Shaping a small binder against an Algoriphagus DUF4440 protein

A phenylalanine on a strand of the target, two residues along from a tryptophan, marks this site on a DUF4440 domain-containing protein from Algoriphagus. All structures and binding outcomes here are computer predictions, not measurements.

Target: MITESELIRLSQEKFEKWEKSDLDSISNLFDDQGVLICSNGKPETKSEILEIVKSGSMALKNLHLQWAFARVYGNTGVVHGEGEITYAIKGEEHSGGLHFLDVWVEREGGWKLVSSHFNEPH

Starting binder, 93 residues: NRFSEEDAEALLRVLELLAELARRAGKKGIARSIRRFERAFRQHRRAPNPKEQAQNFFRNVLKSLRSSGSDSDDTRALERLLEEVLEKLERIQ

Predicted starting complex, target first:
Amino acid sequence: MITESELIRLSQEKFEKWEKSDLDSISNLFDDQGVLICSNGKPETKSEILEIVKSGSMALKNLHLQWAFARVYGNTGVVHGEGEITYAIKGEEHSGGLHFLDVWVEREGGWKLVSSHFNEPH
Amino acid sequence: NRFSEEDAEALLRVLELLAELARRAGKKGIARSIRRFERAFRQHRRAPNPKEQAQNFFRNVLKSLRSSGSDSDDTRALERLLEEVLEKLERIQ
């Protein structure tokens, strides 16, 4: 059974692999039906997420995690966290807070991210 | 020895004090960050690593406070309290 610390590490790994533009690792972490939702509320599909990472249209880097908590519900895990991050939209860098909620589900090939939601904290 | 329920209650009281002190020091962004952590901590206090997350949070608040450039009696009091809380947390197993 996965531990809460291992779930938090998976969510951290997501941000690390995004920073490195590691498309294979990102593709492995996201469930095929997985979605990302940011501040605008638009759900991005897995293929859209991979294109965002590949093109660099949204780059995430230097996540400094301030806190994270996780809960395990059988084959489902939830990670709730907040940190500081540098992001670049069309090459222009901005720094600020990031609040995120990740939902992980255990599949035959390991734990997969089925929903990721992040936005600026208030 | 794990982080006890009594330790959690004491930490919640300290978080309330820290948020008010940050507000009085004119550090409204820090105060809001402390209140957000307080809500998350209250929700997740039975997670297996609440002490580590509190330590991480307080270290980050100190870093932000020291970077802010302002210096006043209230900011020095806030910094001292944060250091004392971190020292106490280090002594809990």

The binder lays its second and third helices and their connecting loop against that aromatic pair, target F69 and W67. Edits always refer to the binder.

The first trial is A47S, at a loop alanine that grazes target F69. The variant is predicted to bind about as tightly as the start, which is retained. Serine grazes the ring too, so the hydroxyl seems to add little.

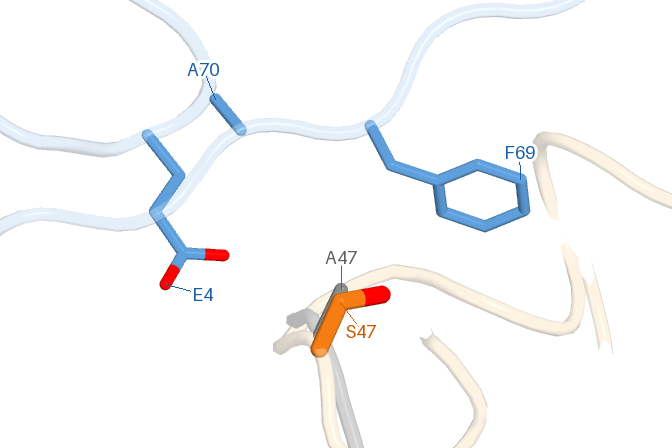
A47S near target E4, F69 and A70, with the old side chain gray, the new one orange and target residues blue. Only one of the repeated predictions is pictured each time, with dashes for its possible hydrogen bonds; the text follows the consensus of the predictions, so the two can differ.

F37I/Q53D alters both helices. Binder F37 rests on target W67 and F69, while Q53 lies against A68 and F69 and hydrogen-bonds to the A68 backbone. The result is a large loss of predicted affinity, with no reliable placement. Isoleucine may cover the rings poorly, or the shorter aspartate may miss the backbone.

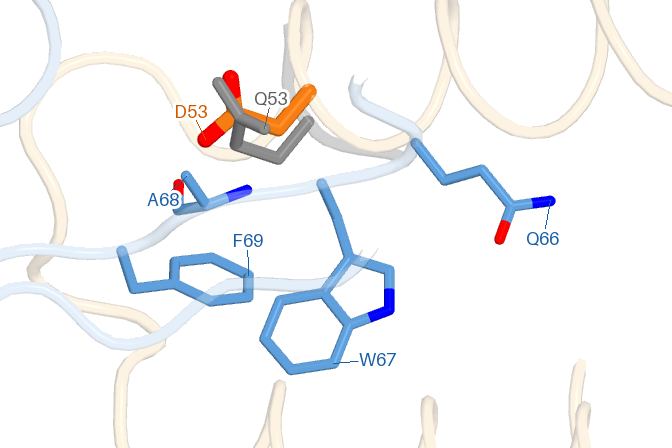
Q53D, overlaid on the earlier pose, with target Q66, W67, A68 and F69.

F41H replaces a second-helix ring that only brushes target F69. The predicted hold becomes far looser, and the pose uncertain. So slight a contact does not explain this; perhaps F41 supports the binder's own hydrophobic core.

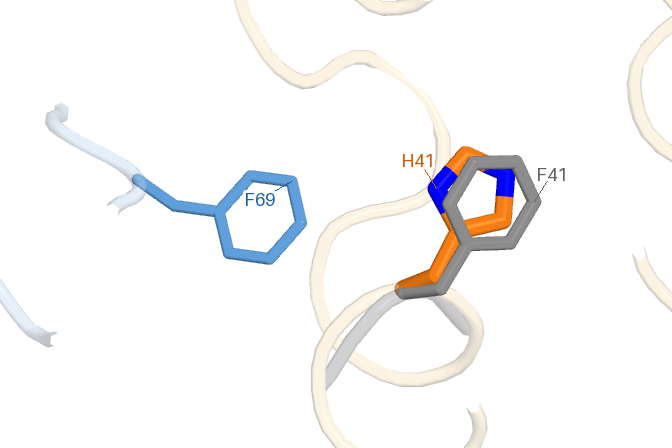
F41H beside target F69.

Next is Q43M/A47R/N60Q. Binder Q43 skims target R71 and H80, A47 skims F69, and third-helix N60 meets Q66 and hydrogen-bonds to H64. The model suggests that these edits hinder recognition, and it settles on no pose. All three bring longer or bulkier side chains, so crowding is possible.

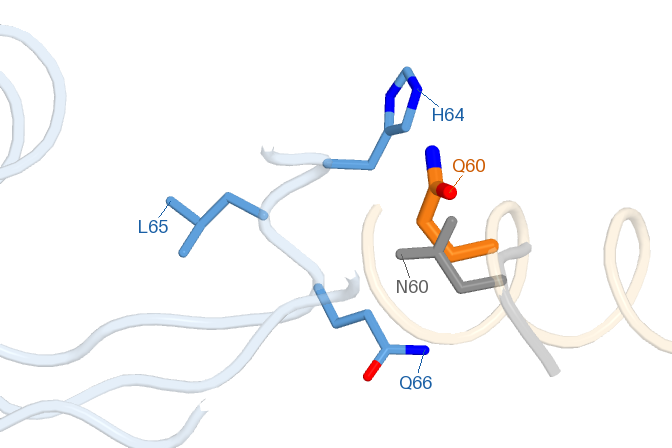
N60Q with target H64, L65 and Q66.

In F41V/H44Y/S67K, binder F41 changes again, along with H44, which touches target F69 and hydrogen-bonds to H80, and S67, which has no lasting contact. Binding is expected to fall, and the placement is unreliable. Losing the F41 ring is a suspect, though not isolated here.

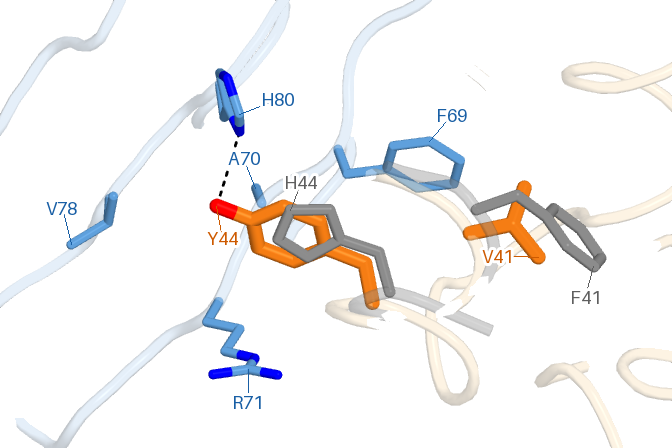
H44Y and F41V with target F69, R71 and H80.

R32H/R36M/A40E runs along the second helix. Binder R32 touches target H122, R36 forms a salt bridge with E82 and reaches P121 and H122, and A40 nestles against W67 and F69. The variant is predicted to bind far more loosely, without a dependable pose. Removing the bridge and pressing a carboxylate against aromatic rings could each be costly.

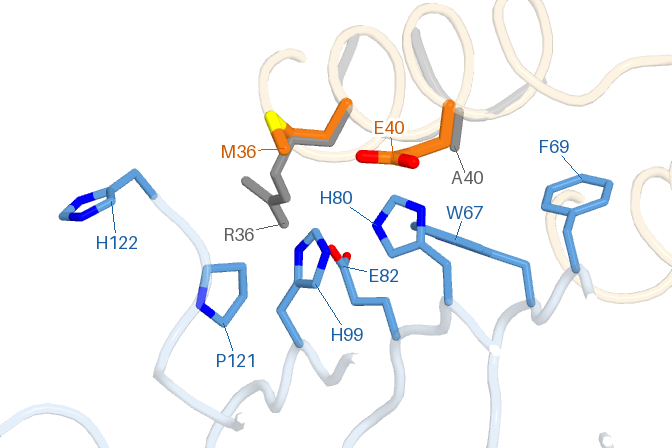
A40E and R36M, overlaid on the earlier pose, with target W67, F69, E82 and P121.

P48E replaces a loop proline resting on target E4. Predicted affinity rises, making this the best design so far. E48 still leans on E4 and adds a backbone hydrogen bond to it, despite their like charges. Removing proline frees a backbone NH and relaxes the loop, which probably matters more than the charge.

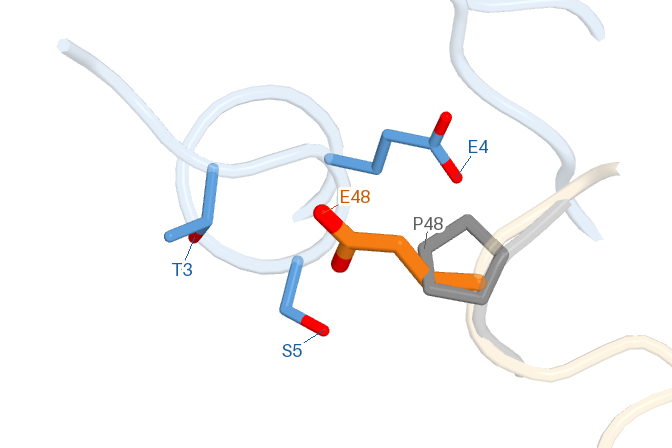
P48E with target T3, E4 and S5.

A47S/N60F follows, with binder A47 now against target F69 and N60 against Q66. The modelled hold tightens, and both edits stay. F60 spreads over target Q66 and E84, and S47 lightly touches E4 and F69. Binder F57 gains a backbone-to-backbone hydrogen bond with Q66, while H44 loses its bond to H80. Since A47S was neutral earlier, the ring covering those side chains is the likelier cause, though the background differs.

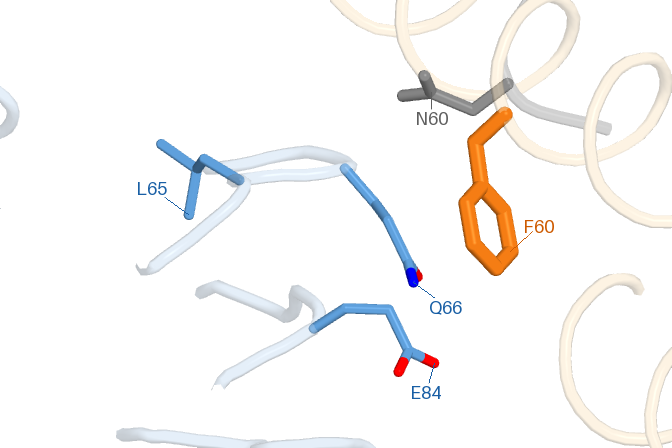
N60F with target L65, Q66 and E84.

R46D/Q55I changes a loop residue and a third-helix residue, neither in lasting contact with the target. The model suggests better recognition, and the pair is carried forward. D46 forms a salt bridge with target R71, while I55 finds no steady partner. Offering an acid to that arginine is the plausible reason, although I55 could help indirectly.

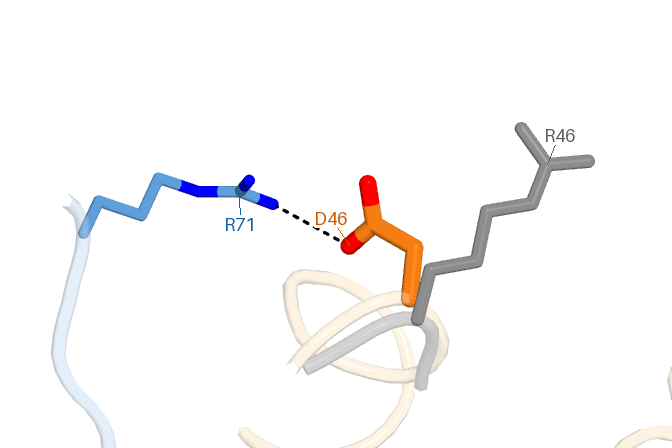
R46D with target R71.

H44Y/N49V/P50I spans the loop and its flanks. Binder H44 now lies against target F69, R71 and H80, hydrogen-bonding to H80 again; N49 bonds to S5, and P50 grazes F69. Binding is expected to rise, giving a new best design so far. Y44 keeps the histidine's contacts, V49 sits on S5 and F69, and I50 closes onto F69. Binder S47 gains a hydrogen bond to E4, and N56 bonds to the L65 and Q66 backbone, while E48 loses bonds to S5. Fuller burial of F69 probably helps, and tyrosine 44 is evidently tolerated here, with F41 intact.

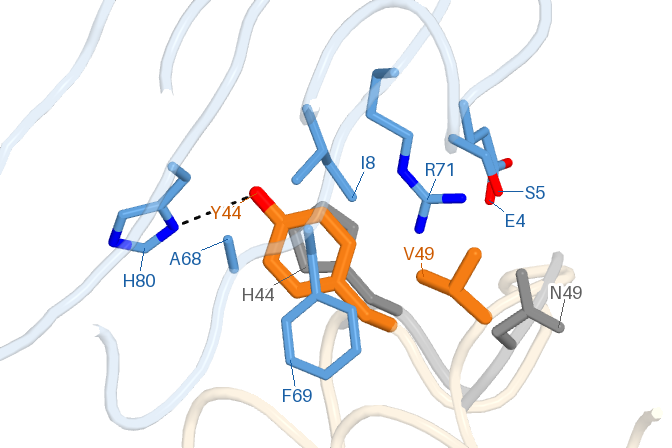
H44Y and N49V with target S5, F69, R71 and H80.

Y44V/V49Y/F60M revisits binder Y44 on target F69, R71 and H80, V49 on S5 and F69, and F60 on Q66 and E84. The variant is predicted to bind far more loosely, with no trustworthy placement. Valine cannot supply the tyrosine's hydrogen bond, a ring may crowd position 49, and methionine lacks a flat face; any could contribute.

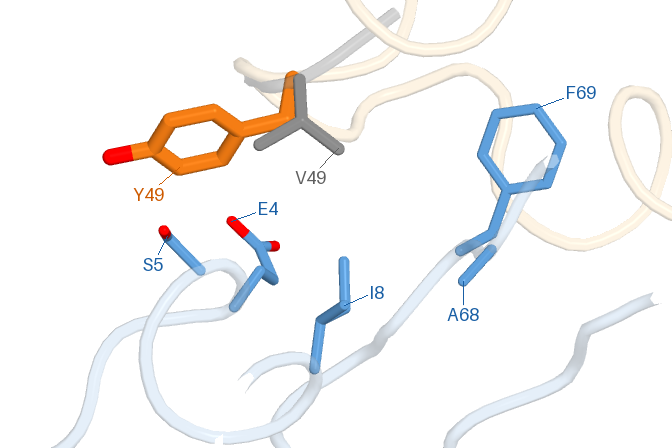
V49Y with target S5, I8, A68 and F69.

R36L changes only the arginine that touches target P121 and pairs with E82. Predicted affinity drops. Leucine merely brushes W67 and E82, binder Y44 slips off H80, and N56 loses its bonds to the target backbone. The arginine's reach and charge apparently help seat the whole binder.

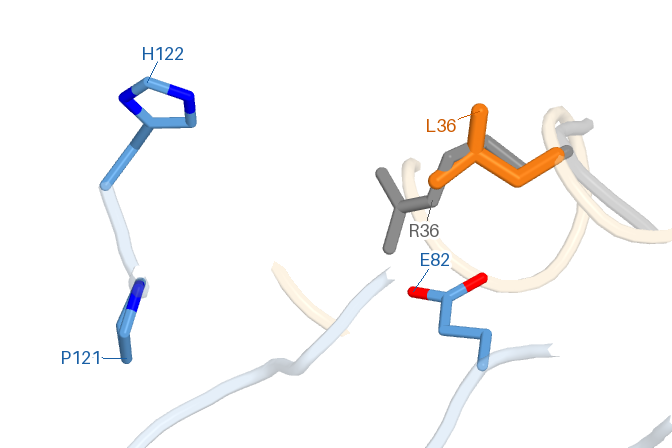
R36L with target E82, P121 and H122.

F37M/Q53F returns to binder F37, on target W67 and F69, and Q53, bonded to the A68 backbone. The predicted hold is far looser. M37 still touches both rings and F53 extends to target I8, L65 and W67, but the A68 hydrogen bond is gone and binder F57 leaves W67. Broader contact seems not to replace a specific fit, though the two edits cannot be separated.

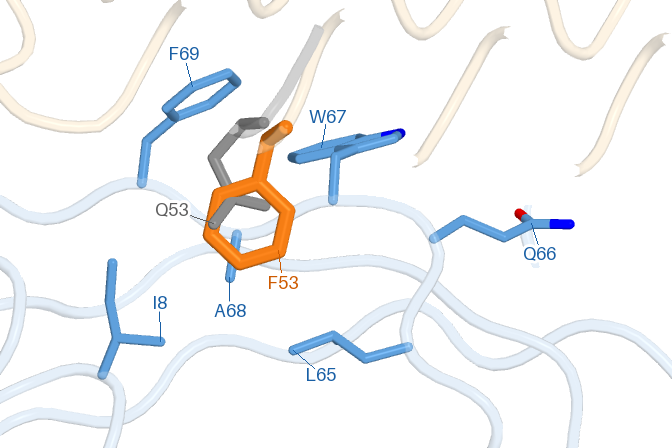
Q53F with target I8, L65, W67, A68 and F69.

N56R replaces the third-helix asparagine bonded to the backbone of target L65 and Q66. The model suggests little effect on recognition, and the edit is not kept. Arginine lies along the same residues, its packing perhaps offsetting the lost hydrogen bonds.

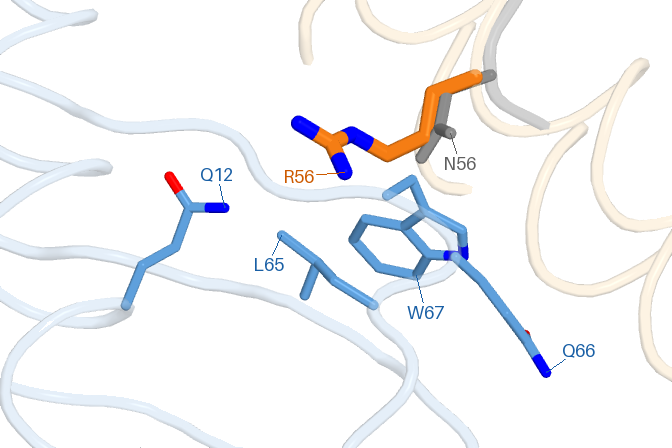
N56R with target Q12, L65, Q66 and W67.

In Q43L/K51L/S64K, binder Q43 bonds through its backbone to target R71, while K51 and S64 have no steady partners. Binding is expected to stay about level, so the best design so far stands. L43 keeps the bond, which needs no particular side chain, and L51 makes no lasting contact. K64 forms a salt bridge with target E84, perhaps too exposed to add much.

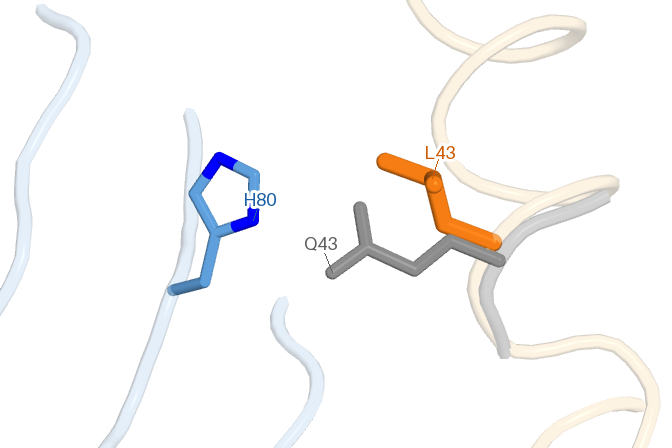
Q43L beside target H80.

A40G/F57L shrinks binder A40, on target W67 and F69, and F57, on W67. Predicted affinity falls sharply. G40 scarcely reaches F69, and L57 keeps the backbone bond to Q66 but leaves W67. Binder R32 and S33 gain bonds to H122 and Q66, while R36 loses packing on E82, V49 on F69, and N56 its bond to L65. Uncovering W67 is a likely cost, and glycine may also weaken the helix.

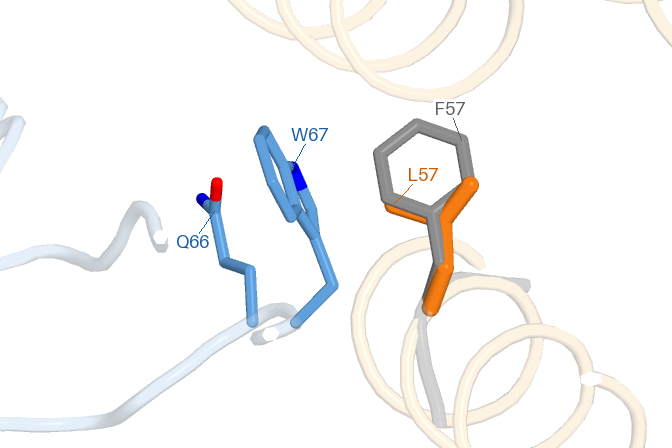
F57L with target Q66 and W67.

The best design overall carries H44Y/R46D/A47S/P48E/N49V/P50I/Q55I/N60F. It is predicted to bind far better than the start, with a confidently modelled interface.

Final binder: NRFSEEDAEALLRVLELLAELARRAGKKGIARSIRRFERAFRQYRDSEVIKEQAINFFRFVLKSLRSSGSDSDDTRALERLLEEVLEKLERIQ

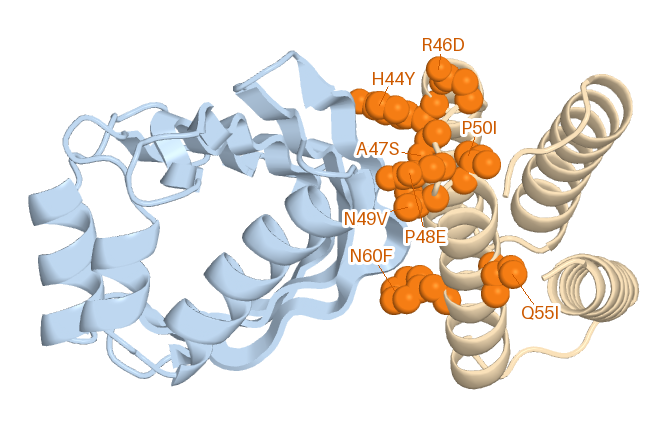
The final complex, with the target pale blue, the binder pale orange and side chains that differ from the start as orange spheres.

The predictions favor a snug hydrophobic cover over target W67 and F69: binder phenylalanines at 37 and 57, a small alanine at 40, and branched aliphatic residues at 49 and 50. Around it they favor arginine at 36 for target E82, aspartate at 46 for R71, a hydrogen-bonding ring at 44 for H80, glutamine at 53 for the A68 backbone, and phenylalanine at 60 over Q66 and E84. Many of these preferences rest on combined edits and remain inferences. Binder positions 43 and 56 look more forgiving. The predictions argue against proline at 48, leucine at 36, giving up the F41 ring, and adding charge to or stripping packing from the cover over the aromatic pair.